Biochemist: Which surface does this nanobody cover on its target, a multiubiquitin domain-containing protein from Bradyrhizobium?

The target sequence is MANDKEKEVKIVVNGTEHPVAKGTLTFDELTQIAFPGHPTDPNIVFSVTYDKAAQKPDHGSLLPGQEVEVKNHTVFDVTQTNRS

The starting nanobody is QVQLVESGGGSVQAGGSLRLSCAASGNTSKIRAMGWFRQGPGKEREGVASIAVLIFEGYYTDSVKGRFTISQDNAKNTIYLQMNSLKPEDTAMYFCAGVAVYRGSDPLVDDYEYWGRGTQVTVSS

Predicted complex (target, then binder):
């Protein structure tokens, strides 16, 4: 666990700033930020894209089970759709 | 190699408050979520609240929403459960748990890997 402010960064998720621990974040952590307490309905599908990440390439799509290294001002767009 | 130690349990009258603490030690950098669970007399262990520790987001079951607050102090590798407006039905052994793989906000017993020994909370009517 991070233990001071120097271990936190601010990311942007769907246009809103969000403090997180410095390091890597997973697909499921990002969907939780964007849609807190999202339902367990199996028909719900998330899409995550990022830009300005602390890795190369610094932009792309994040798939379930993957993670991305974040820094200040890393940007995420997270969308939710029903399959049917 | 993760140890979790709960504290802060005790007896209170209905309407009272308690604050539980769970100190984590060992290889704690791998923990991505922690949670509070409880087991009442004759019942199965159930989730109460969880926190995604890298994104600072908490989740609560409906029965405690608005009354309980989960929080973290990263400097102390500790999470807390502030329990307000306690009811006799909140009487249970409360357990701290942690996991290295985040699977969503729901505090599901089967998702959690590391467990404390528990602390008893008793709410008298």

Structural biologist: It covers a strand and the helix beside it. These structures and binding effects are all computed, and only experiments could confirm them. Numbering runs sequentially along each chain, without an antibody scheme.

In the binder's CDR2, Phe56 and Leu54 lie along the target's strand, while Ile55 reaches between strand and helix. Arg32 in CDR1 pairs with target Glu29, and Tyr102 in CDR3 rests on the helix. This is our parent sequence until a variant improves on it.

Biochemist: In the binder, phenylalanine 56 to asparagine with arginine 103 to isoleucine: gain, loss or wash?

Structural biologist: A large predicted loss, with no reliable pose. Phe56 covers target Glu8, Pro19, Val20 and Ala21, whereas Arg103 only grazes target Asp28. Trading the ring for a small polar group is the likelier cause, though the mutations come together.

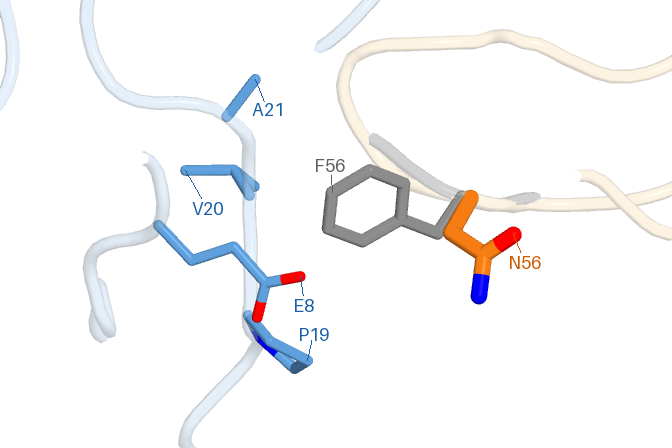
Phenylalanine 56 to asparagine, overlaid on the parent pose near target Glu8, Pro19, Val20 and Ala21, with the old side chain gray, the new one orange and target residues blue. Dashes in these pictures mark polar contacts in a single prediction; the text goes by what most predictions agree on, which may be fewer bonds.

Biochemist: Is the variant with threonine 28 to tyrosine and isoleucine 55 to tryptophan going to bind worse?

Structural biologist: Yes, far worse by prediction, and its placement is uncertain. Thr28 hardly meets the target, but Ile55 nestles among target Val20, Leu25, Glu29, Gln32 and Ile33. Tryptophan may be too bulky there.

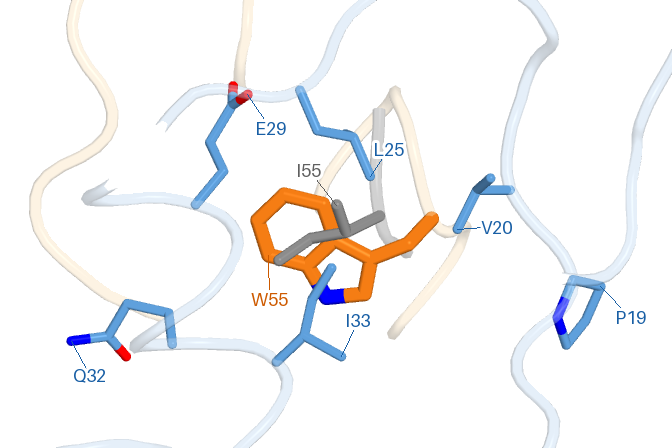
Isoleucine 55 to tryptophan, with target Val20, Leu25, Glu29, Gln32 and Ile33.

Biochemist: Weaker or stronger with phenylalanine 56 to isoleucine alone?

Structural biologist: Much weaker in the model, with no dependable pose. Hydrophobicity is evidently not enough. A flat ring probably covers the target's Pro19 to Ala21 stretch in a way a branched chain cannot.

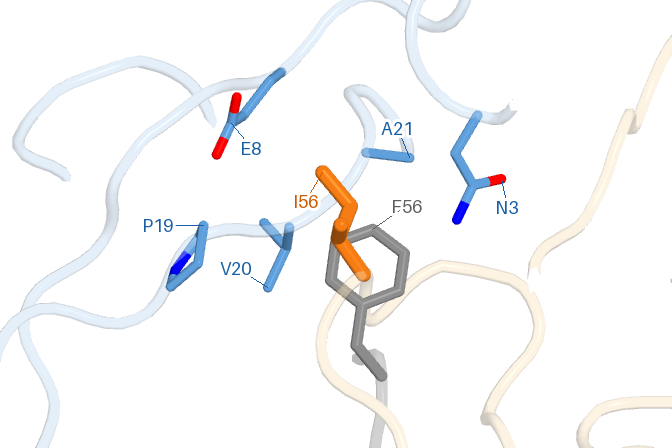
Phenylalanine 56 to isoleucine, with target Glu8, Pro19, Val20 and Ala21.

Biochemist: Which way does binding move with serine 29 to leucine and tyrosine 59 to arginine?

Structural biologist: The prediction hardly moves, so the parent sequence stays. Ser29 brushes target Met1, and leucine finds no lasting partner. Arg59 keeps the tyrosine's contact with target Gly37, and both it and binder Tyr102 gain hydrogen bonds to target Gln32, without evident benefit.

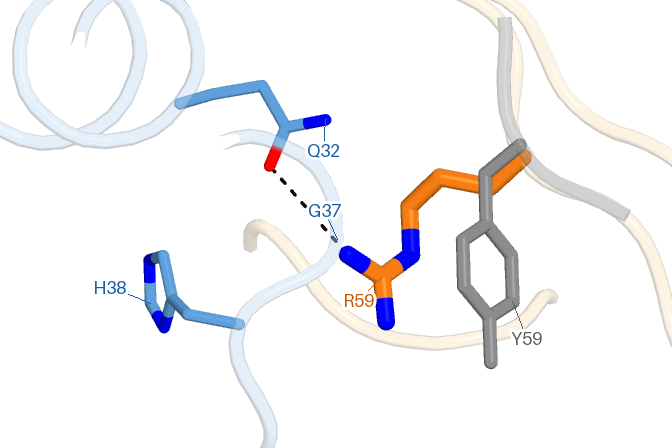
Tyrosine 59 to arginine, with target Gln32, Gly37 and His38.

Biochemist: Should I worry about arginine 32 to glutamine?

Structural biologist: Yes, predicted binding falls sharply, and no clear pose emerges. Arg32 forms a salt bridge with target Glu29 and a hydrogen bond to the backbone of target Thr24. Glutamine is shorter and neutral, so it cannot supply that charge pairing.

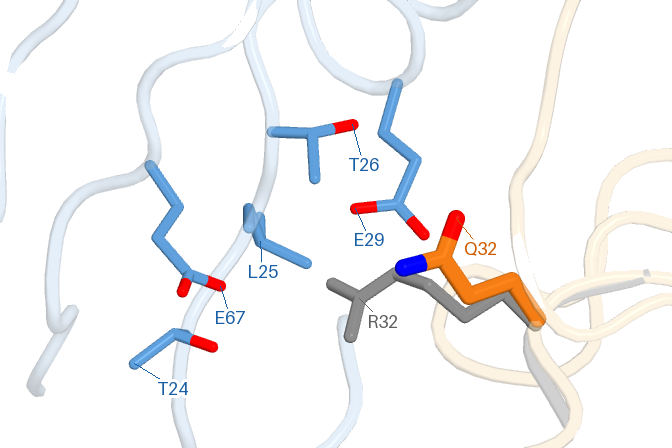
Arginine 32 to glutamine, overlaid on the parent pose near target Thr24, Thr26, Glu29 and Glu67.

Biochemist: Does leucine 54 to lysine with tyrosine 102 to serine improve on the parent sequence?

Structural biologist: Yes, it is a predicted improvement, and both mutations enter the parent sequence. Lys54 keeps the backbone hydrogen bond to target Ala21, but its side chain now lies against target Glu29 instead of Ala21, bringing positive charge toward an acidic patch. Tyr102 lay across target Asp28, Glu29 and Gln32, whereas serine hydrogen-bonds to Gln32 through both backbone and side chain. The pose shifts, and binder Ile55 leaves target Leu25. Neither mutation can take the credit alone.

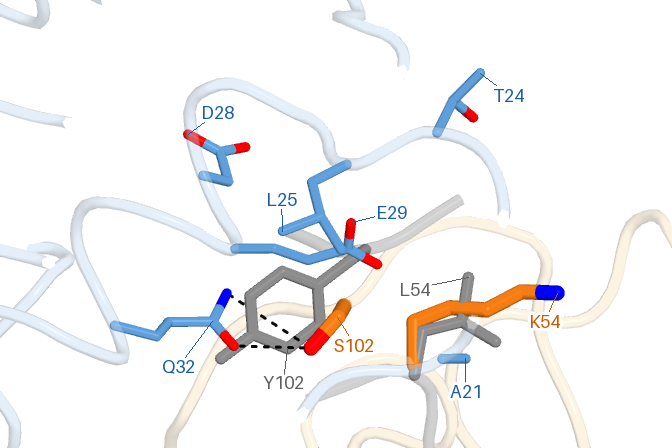
Leucine 54 to lysine and tyrosine 102 to serine, with target Ala21, Asp28, Glu29 and Gln32.

Biochemist: Alanine 52 to lysine with isoleucine 55 to tyrosine: gain, loss or wash?

Structural biologist: A heavy computed loss, without a trustworthy pose. Ala52 only skims target Gln32, while Ile55 fits against target Val20, Glu29 and Ile33. A ring at 55 may again cause crowding, but so might the long lysine.

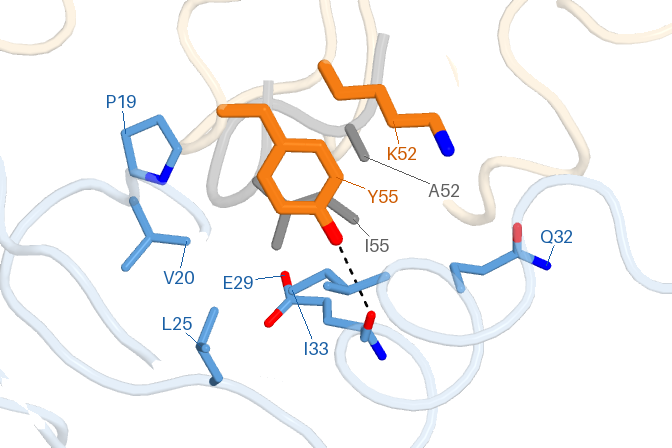
Alanine 52 to lysine and isoleucine 55 to tyrosine, with target Val20, Glu29, Gln32 and Ile33.

Biochemist: Will arginine 32 to histidine with serine 102 to lysine bind worse?

Structural biologist: Yes, much worse in the prediction, and the pose shifts. Histidine hydrogen-bonds to target Glu29, but the salt bridge and the contacts with target Thr24 and Thr26 are gone. Lys102 gives up serine's bonds to target Gln32 and scarcely reaches target Asp28. Either change could be costly.

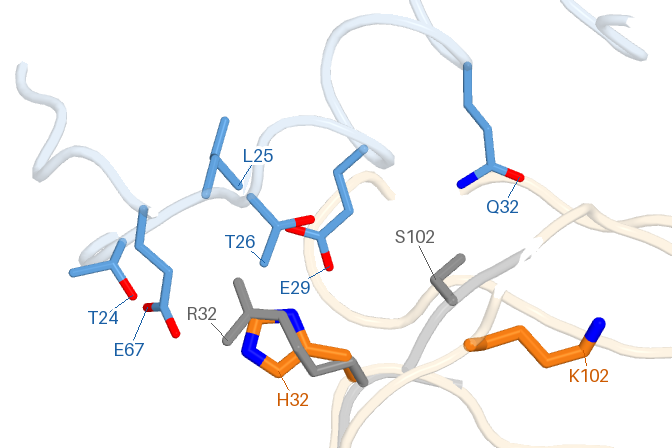
Arginine 32 to histidine and serine 102 to lysine, with target Thr24, Thr26, Glu29 and Gln32.

Biochemist: Weaker or stronger with lysine 54 to tyrosine and serine 102 to tyrosine?

Structural biologist: Far weaker, as modelled. Tyr54 retains the backbone bond but lies on target Ala21 instead of Glu29, and Tyr102 returns to the helix in place of serine's hydrogen bonds. The pose moves, and binder Arg32 loses target Thr26. This largely undoes the earlier pair's contacts, again without separating the two positions.

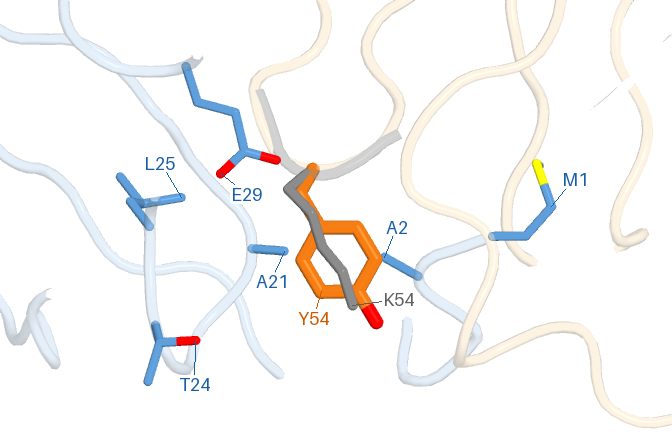
Lysine 54 to tyrosine, with target Ala21, Thr24, Leu25 and Glu29.

Biochemist: In which direction does arginine 32 to isoleucine take binding?

Structural biologist: Steeply downward in the prediction, with no settled pose. Isoleucine can neither pair with target Glu29 nor donate a side-chain hydrogen bond to target Thr24.

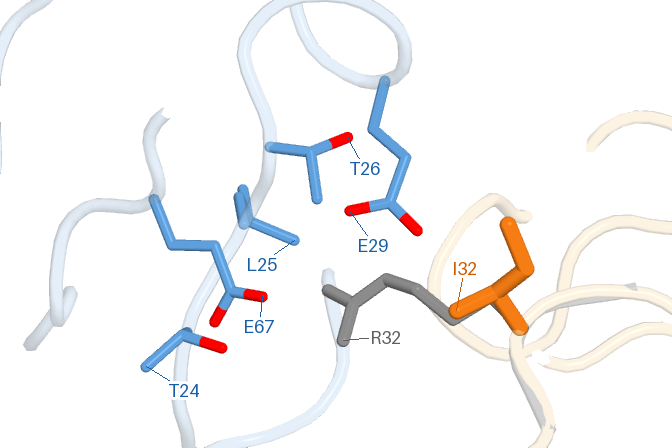
Arginine 32 to isoleucine, overlaid on the parent pose near target Thr24, Thr26, Glu29 and Glu67.

Biochemist: Should I worry about valine 101 to arginine?

Structural biologist: No, predicted binding is about the same, and the parent sequence stands. Neither side chain holds a steady contact with the target. Elsewhere, binder Tyr59 gains a hydrogen bond to target Gln32, while binder Ser102 loses its backbone bond to that residue.

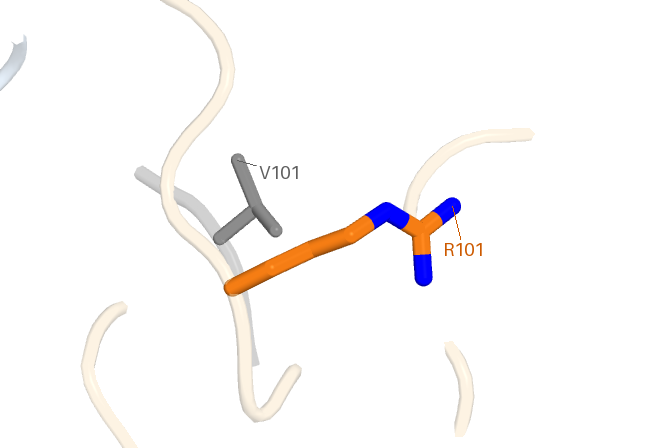
Valine 101 to arginine, with no target residue near enough to draw.

Biochemist: Is glycine 104 to lysine an improvement on the parent sequence?

Structural biologist: No, a predicted step backward. Glycine lightly touches target Gln32, and lysine finds no stable partner despite the acidic residues nearby. Binder Ser102 loses both bonds to Gln32, and binder Ile55 loses target Val20, apparently with nothing in return.

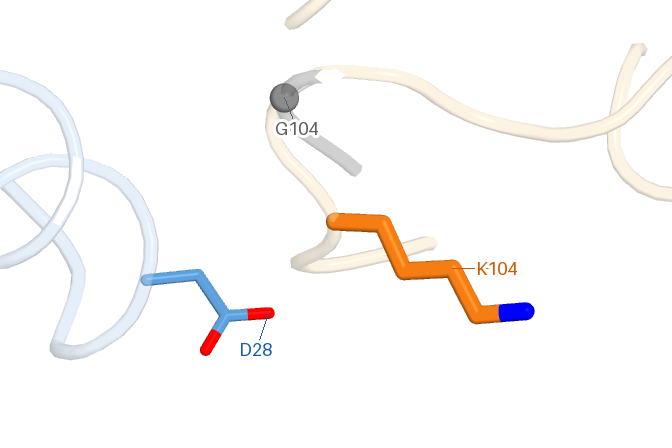
Glycine 104 to lysine near target Asp28, with the parent binder overlaid on the new pose.

Biochemist: Arginine 32 to leucine: gain, loss or wash?

Structural biologist: A large loss in the model. Leucine makes only glancing contact with target Glu29. Binder Lys54 takes over both the salt bridge to Glu29 and the bond to target Thr24's backbone, yet that does not compensate. Arginine's particular reach and shape seem to matter as well as its charge.

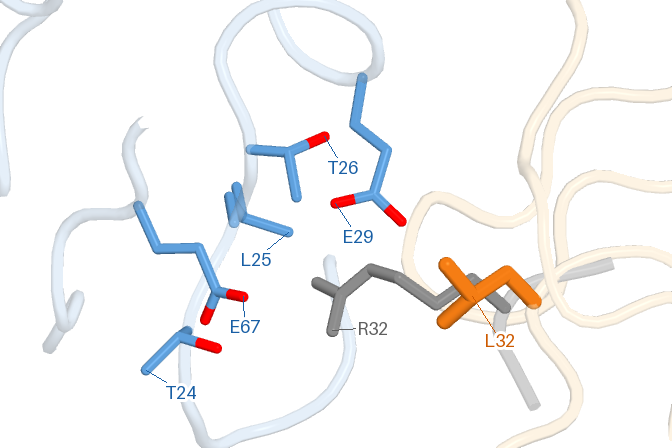
Arginine 32 to leucine, with target Thr24, Thr26, Glu29 and Glu67.

Biochemist: Is the isoleucine 55 to valine variant going to bind worse?

Structural biologist: Yes, predicted binding is far worse, and the pose is unresolved. Valine is just one carbon smaller, which suggests that the space among target Val20, Glu29 and Ile33 needs filling closely.

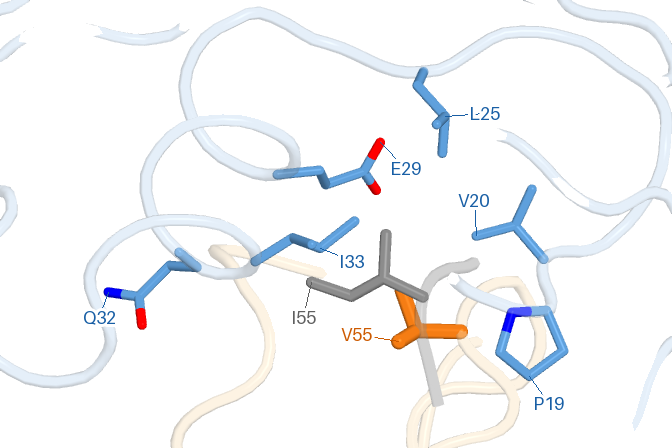
Isoleucine 55 to valine, with target Val20, Leu25, Glu29 and Ile33.

Biochemist: Weaker or stronger with arginine 32 to isoleucine and glycine 104 to threonine?

Structural biologist: Much weaker by computation, with no credible pose. Removing arginine's hold on target Thr24 and Glu29 this way is already very costly alone, so we learn little about threonine.

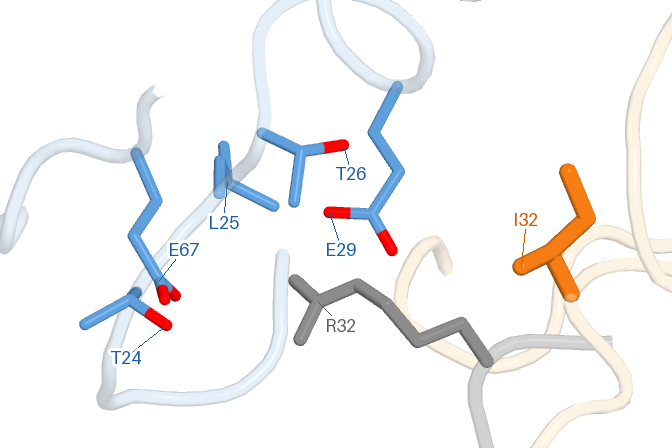
Arginine 32 to isoleucine, with target Thr24, Leu25, Thr26 and Glu29.

Biochemist: Which way does binding go with phenylalanine 56 to aspartate and arginine 103 to glycine?

Structural biologist: Sharply downward in the model, and the binder sits differently. Asp56 keeps none of the ring's contacts, and its charge may be unwelcome near target Glu8. Position 103 merely swaps a faint contact with target Gln32 for one with Asp28, though glycine could also loosen the loop.

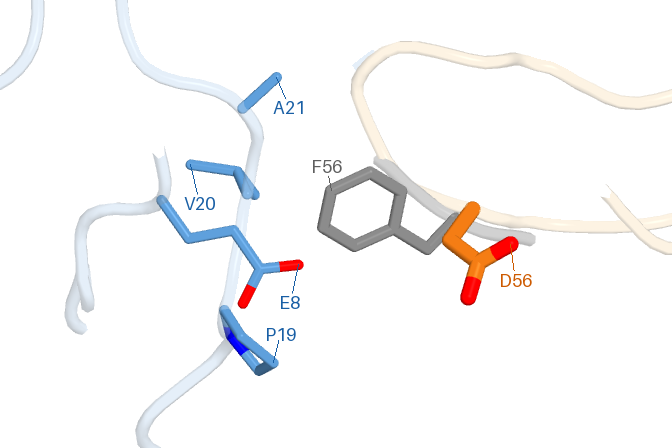
Phenylalanine 56 to aspartate, with target Glu8, Pro19, Val20 and Ala21.

Biochemist: Should I worry about glycine 104 to leucine?

Structural biologist: No, it is expected to strengthen binding, and it joins the parent sequence. Where glycine only brushed target Gln32, leucine rests against target Asp28. Binder Arg32 gains a hydrogen bond to target Thr24 and a second salt bridge, with target Glu67. Binder Ser102 trades its bonds to Gln32 for one to target Thr26, and binder Ile55 loses target Val20. Lysine here causes the same losses without the gains, so leucine probably helps by settling the loop on the helix and allowing these new pairings.

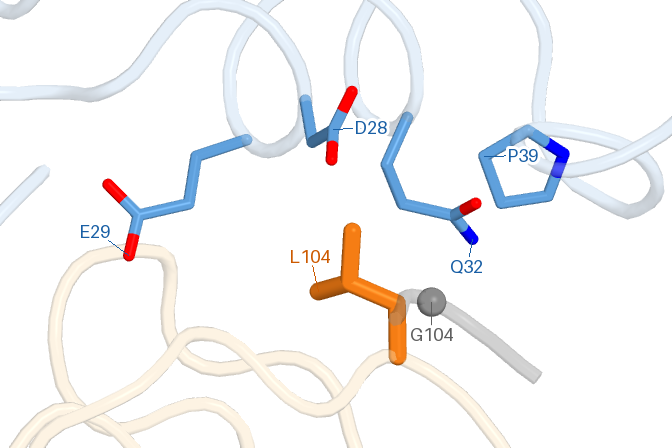
Glycine 104 to leucine, with target Asp28, Glu29, Gln32 and Pro39.

Biochemist: Does aspartate 106 to glutamine with proline 107 to leucine improve on the parent sequence?

Structural biologist: No, it is a predicted setback. Neither original residue steadily contacts the target, and of the new ones only Gln106 grazes it, at Gln32. Yet binder Arg32 loses its new bonds to target Thr24 and Glu67, and binder Ile55 loses target Gln32. An indirect effect through loop shape is plausible.

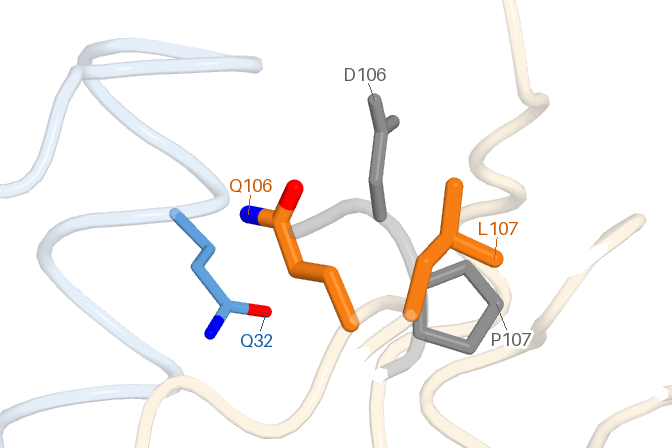
Aspartate 106 to glutamine and proline 107 to leucine near target Gln32, with the parent binder overlaid on the new pose.

Biochemist: Which design comes out best overall?

Structural biologist: The one carrying leucine 54 to lysine, tyrosine 102 to serine and glycine 104 to leucine. It is predicted to bind far better than the start, with a confidently modelled interface.

Its sequence is QVQLVESGGGSVQAGGSLRLSCAASGNTSKIRAMGWFRQGPGKEREGVASIAVKIFEGYYTDSVKGRFTISQDNAKNTIYLQMNSLKPEDTAMYFCAGVAVSRLSDPLVDDYEYWGRGTQVTVSS

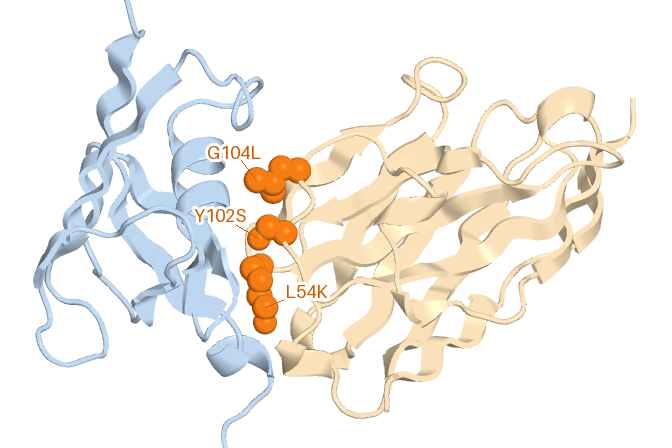
The final complex, with the target pale blue, the binder pale orange and the side chains that differ from the start as orange spheres.

Biochemist: So what does this target want from a binder?

Structural biologist: The predictions favor three anchors: arginine at 32, reaching target Thr24, Glu29 and Glu67; isoleucine at 55, fitted against target Glu29, Gln32 and Ile33; and phenylalanine at 56, covering target Glu8 and Pro19 to Ala21.

Around them, they favor Lys54, holding target Ala21 by the backbone and lying along Glu29, together with a small polar Ser102 that bonds to target Thr26 and Glu29. Leucine at 104 adds packing on target Asp28.

They argue against shorter, uncharged residues at 32, smaller or bulkier ones at 55, losing the ring at 56, and changing Asp106 and Pro107 together. Although the surface is acidic, extra positive charge without a partner, as at 101 or 104, brings no predicted benefit.